# Mutations in a minibinder against acyl-[acyl-carrier-protein]--UDP-N-acetylglucosamine O-acyltransferase

The starting design was a 93-residue minibinder that laid two helices against its target, acyl-[acyl-carrier-protein]--UDP-N-acetylglucosamine O-acyltransferase. All structures and effects described here are computed predictions, untested by experiment.

Target sequence: MADQLTTFSRGIDASAAIHPTALVAEGASIGPGCRIGPFCTVSAQAVLEANVNLISHVVIDGDVRLGEGVQVSPFATIGLPPQDLKYKGEPTRVEIGARTMIREHATIHRGSVGGHGVTKVGADCLIMCTAHIGHDCELDHHVILANNVMLGGHVHIADTVFVGGGAALHQFVRIGRQAVVGGMTGVEADVIPFGAVMGDRARLTGLNLIGLKRRGFPRSQINTLRAVYRALFRAPGVFEDRVKTVETQYGDDPVVQEILAFVRADSRRGLCKARRAVIEDDEAEAG

Starting binder: MDEKEFQFLRRGVFSSIRELRAAVRAVVRSGDLDAAERLLEEIAHQNQFVVYQIENLIYNDEEMSEDMRRRLNRLKRIWQRVVRFLQRVLRRM

On binder helix 1, F8 and L9 rested against target M198, and E5 paired with target R275. On helix 2, F49 covered target F162, G164, V180 and G182, while N56 and N60 hydrogen-bonded to the target backbone between L207 and I210. Just beyond that helix, E62 formed salt bridges with target R226 and R230.

Each candidate was made from the parent, the best design so far. All mutations refer to the binder.

## N60Q

N60Q was predicted to strengthen binding. Asparagine had bonded to the backbone of target L207; glutamine, one methylene longer, bonded instead to the backbone and side chain of target T205. Binder E55 also gained a salt bridge with target R214, so the benefit may have been spread across the site. This candidate became the parent.

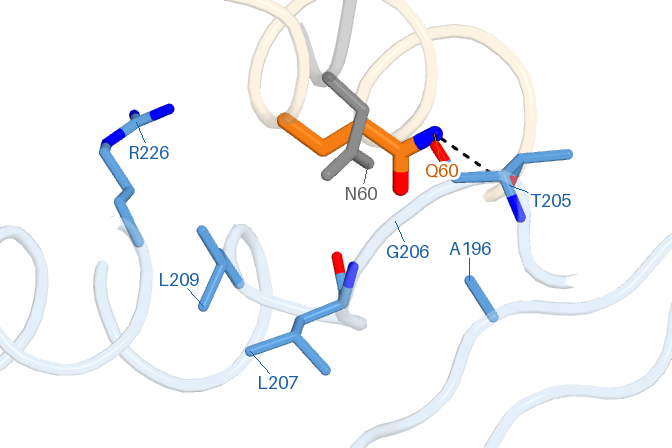
N60Q, with the old side chain in gray, the new one in orange, and target residues including T205 and L207 in blue. The close-ups each come from a single predicted structure, whose polar contacts are dashed; the discussion ignores those that don't recur across predictions.

## N56D

N56D brought a large predicted loss. Asparagine had bonded to the backbone of target L207, L209 and I210, whereas the mutant could not be placed reliably. Aspartate has a similar shape but lacks the amide hydrogen-bond donor, and its charge is probably costly to bury here.

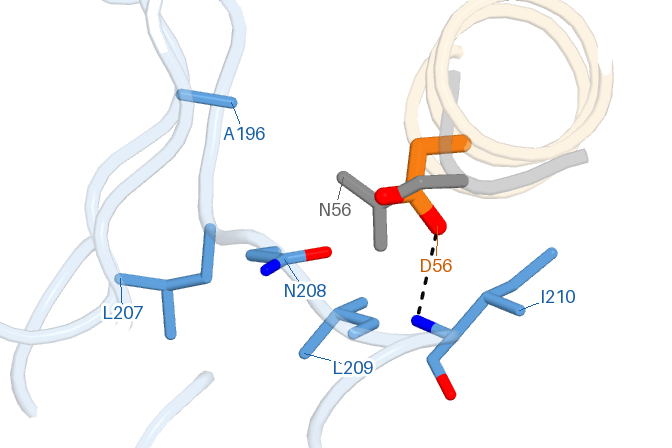
N56D beside target L207, N208, L209 and I210.

## M1Q/Y52Q/D61E

Computed binding fell sharply with M1Q/Y52Q/D61E, and no dependable bound arrangement emerged. Binder Y52 had contacted target N208, I210 and G211, while binder M1 and D61 only grazed the surface. Losing the tyrosine is a plausible cause, but the three effects were not separated.

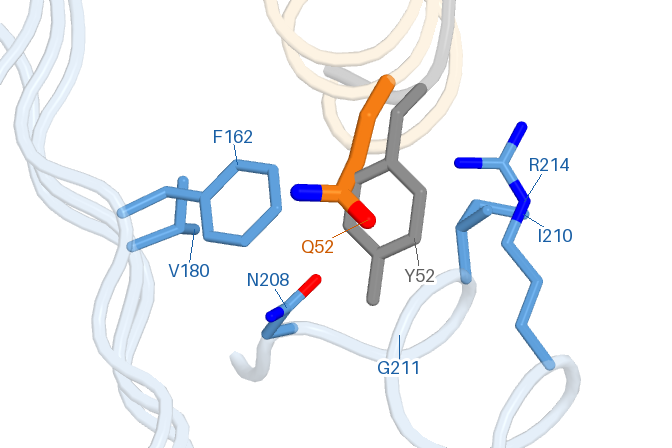
Y52Q near target N208, I210, G211 and R214.

## D2Q

D2Q was predicted to be damaging. Both side chains lay against target R275, but binder E62 lost its salt bridge with target R230. Removing a negative charge near an arginine may also have reduced electrostatic attraction.

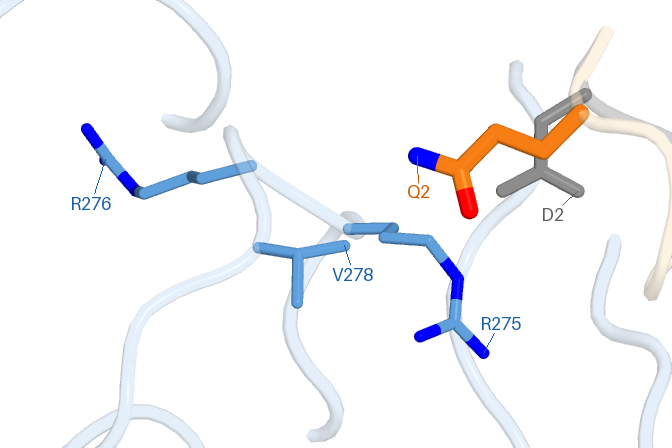
D2Q beside target R275, R276 and V278.

## Y52K

Y52K was predicted to weaken binding greatly. Tyrosine had supplied packing and hydrogen bonds around target N208 and G211; with lysine, the binder's position became uncertain. Lysine removes the ring and would put a positive charge near target R214, a likely source of repulsion.

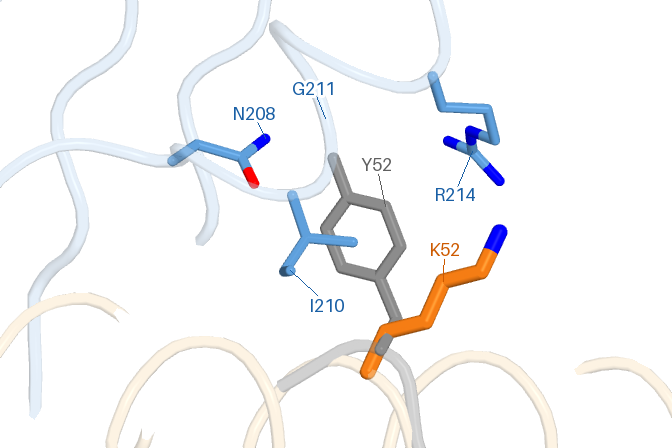
Y52K among target N208, I210, G211 and R214.

## E5D/Y59L/D61W

The combination E5D/Y59L/D61W was predicted to be tolerated, and the parent was retained. Binder D5 preserved the salt bridge with target R275. Leucine kept tyrosine's contacts with target L209 and I210, though not K213 or I222, and tryptophan found no lasting partner. Conserving the charge pair and some hydrophobic cover apparently sufficed.

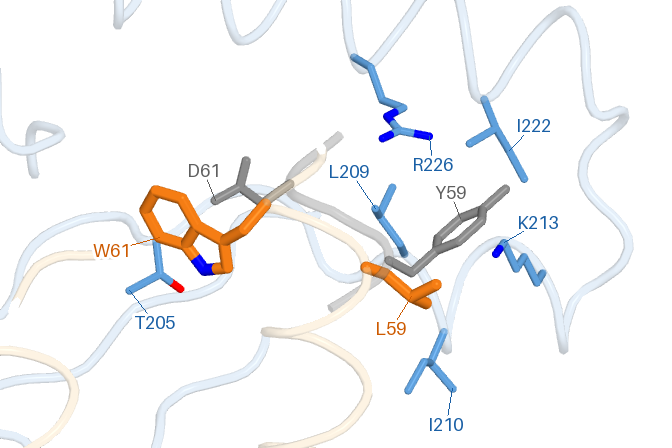
Y59L and D61W with target L209, I210, K213 and R226.

## E5L

With E5L, computed binding dropped steeply. Leucine still touched target M198 but could not pair with target R275, and binder D2 also lost contact with that arginine. Since aspartate had been accepted in the preceding candidate, charge seems to matter more than length here.

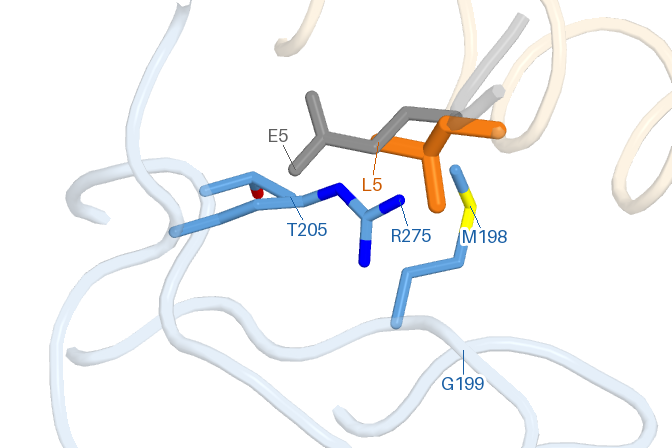
E5L near target M198 and R275.

## D61N

A large predicted loss followed D61N. Aspartate had only brushed target R226, and asparagine made no consistent contact. Elsewhere, binder E55 lost its salt bridge with target R214, and binder Y59 its backbone bond to target R226. Local contacts do not explain so large an effect, nor does charge alone, since uncharged tryptophan had been tolerated in combination.

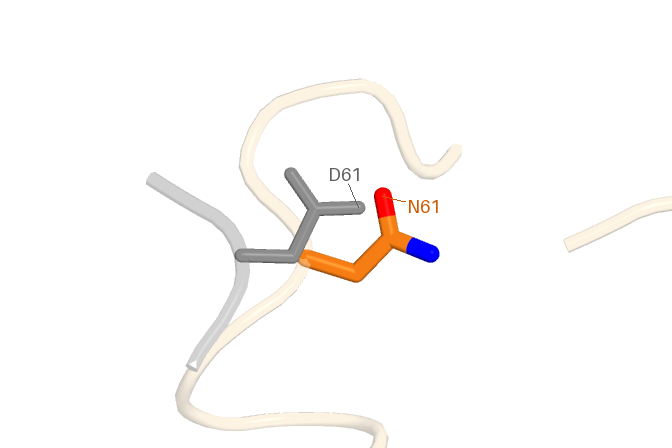
D61N, with no target residue near enough to be shown.

## Q53F

Q53F gave a predicted gain. Glutamine had scarcely reached the target, whereas phenylalanine settled against target V180, G182 and M198. The ring probably covered this nonpolar patch better than the amide did. The mutation joined N60Q in the new parent.

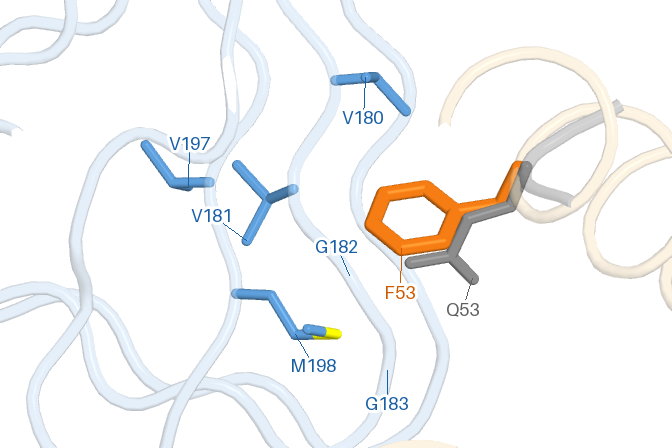
Q53F beside target V180, G182 and M198.

## R38E

R38E left computed binding essentially unchanged and was not kept. Arginine had paired with target E104 while lying near the positive target R103. Glutamate gave up that pair and sat near the negative E104, apparently trading one repulsion for another.

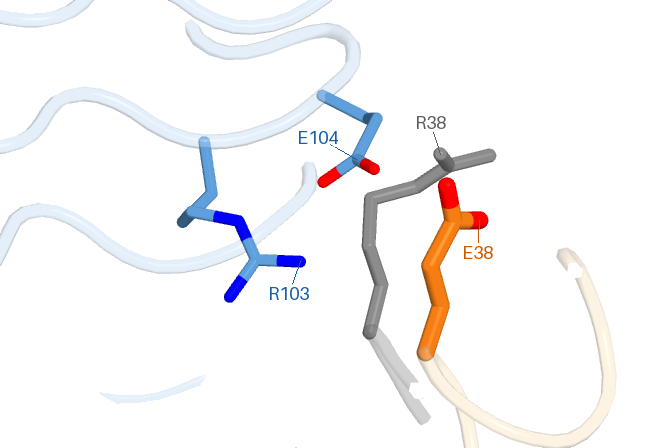
R38E with target R103 and E104.

## Y59Q

Y59Q was predicted to be neutral, so the parent stayed. Glutamine kept contact with target I210 and hydrogen-bonded to target K213, but lost tyrosine's packing against target L209. Binder Q60 now touched that leucine, perhaps compensating.

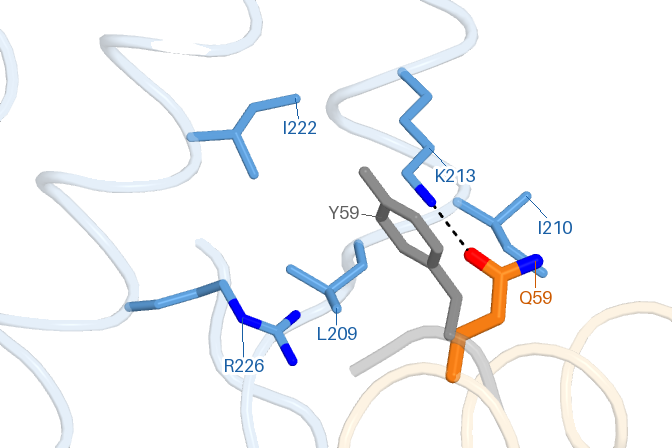
Y59Q near target L209, I210 and K213.

## F8V

F8V was predicted to be severely damaging. Phenylalanine had spanned target M184, M198, G199 and D200, and the valine mutant yielded no trustworthy model of the complex. A short, branched side chain probably cannot fill that space, and valine is also less suited to a helix.

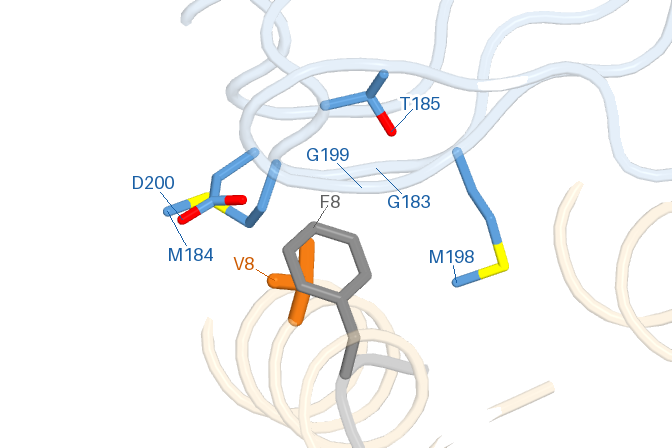
F8V among target M184, M198, G199 and D200.

## F49Y

Computed binding held steady with F49Y, which was not carried forward. The ring remained on target F162, G164 and G182, losing target V180 but adding hydrogen bonds to the backbone of target V181 and G183. Those bonds may only have repaid the cost of stripping water from the hydroxyl.

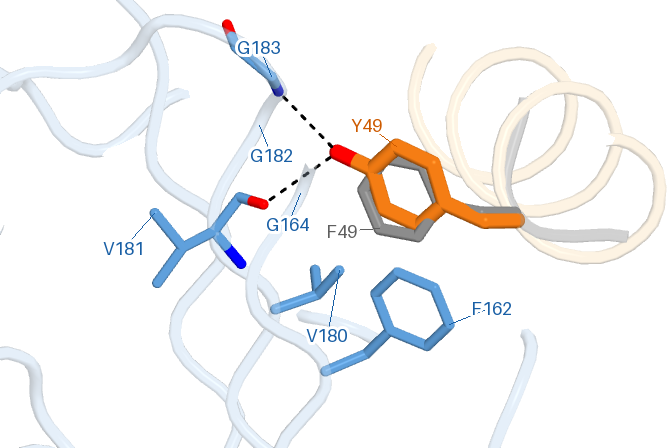
F49Y beside target F162, V181, G182 and G183.

## E41H/Y52E/F53Q

Together, E41H/Y52E/F53Q were predicted to be advantageous. Binder E52 gave up tyrosine's hydrogen bonds but stayed against target I210 and formed a salt bridge with target R214. Binder H41 hardly touched the target, and the return to Q53 surrendered the ring's packing. Nearby, binder E42 gained a salt bridge with target R103.

Charge pairing at binder position 52 would fit the predicted losses with lysine and, in combination, glutamine, which offer neither a ring nor a negative charge. Y52E was never tried alone, however, so credit belongs to the set. This candidate became the parent.

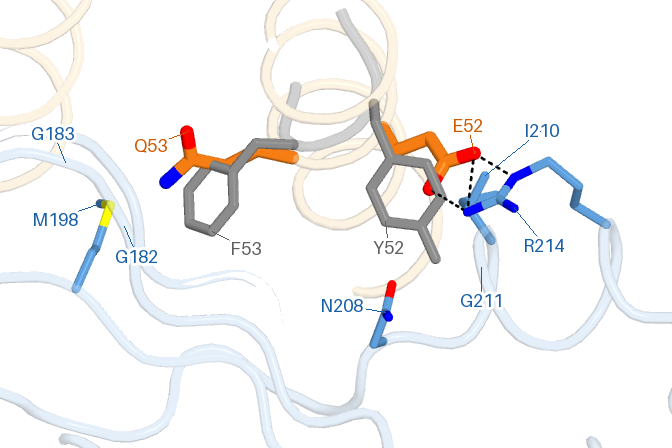
Y52E and F53Q with target M198, I210 and R214.

## E52Y/Q53M/Q60N

Computed binding went far down with E52Y/Q53M/Q60N. Tyrosine replaced the salt bridge to target R214 with a hydrogen bond and packing, and binder Q48 lost contact with that arginine. Methionine lay against target V180 and G182, while asparagine kept the bond to the backbone of target L207. The missing charge pair is one possible cause.

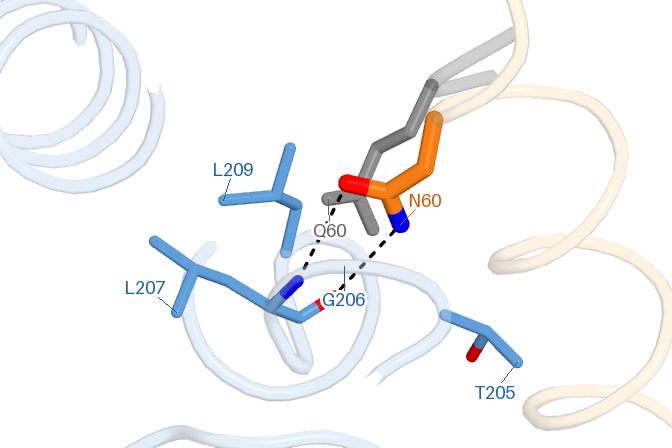
Q60N, one of the three mutations, near target G206, L207 and L209.

## Q60N

On its own, Q60N was predicted to be tolerated, and the parent was retained. Both amides bonded to the backbone of target L207 and touched target G206 and L209. The preceding loss therefore probably involved E52Y, Q53M or both. Glutamine's earlier advantage seems to have depended on the surrounding sequence.

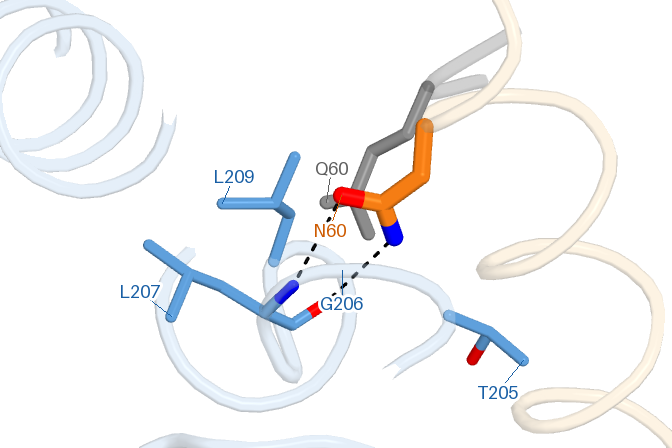
Q60N beside target T205, G206, L207 and L209.

## The final design and what the target wants

The best design came from the E41H/Y52E/F53Q candidate. It differed from the start by E41H/Y52E/N60Q and was predicted to bind far better, with a confidently modelled interface.

Final binder: MDEKEFQFLRRGVFSSIRELRAAVRAVVRSGDLDAAERLLHEIAHQNQFVVEQIENLIYQDEEMSEDMRRRLNRLKRIWQRVVRFLQRVLRRM

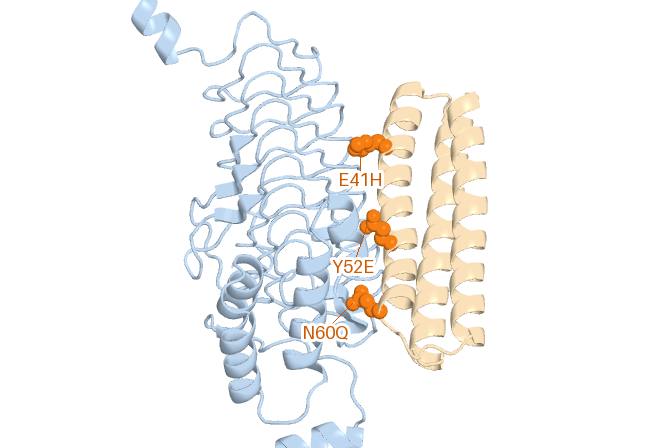
The final complex, with the target in pale blue, the binder in pale orange, and the side chains of E41H/Y52E/N60Q as orange spheres.

The predictions favor aromatic side chains at binder position 8, against target M184 and M198, and at binder position 49, against target F162 and nearby glycines. Along the target backbone from L207 to I210, they favor binder amides: asparagine at 56, and glutamine or asparagine at 60. They also favor acids facing the target's arginines, with binder position 5 paired to R275, 52 to R214, and 62 to R226 and R230, although 62 was never varied.

Binder positions 38 and 59 allowed some freedom, and phenylalanine at 53 helped in one parent but was absent from the best design. The predictions argue against valine at binder position 8, aspartate at 56, lysine at 52, removing the acid at 2 or 5 and, for unclear reasons, asparagine at 61.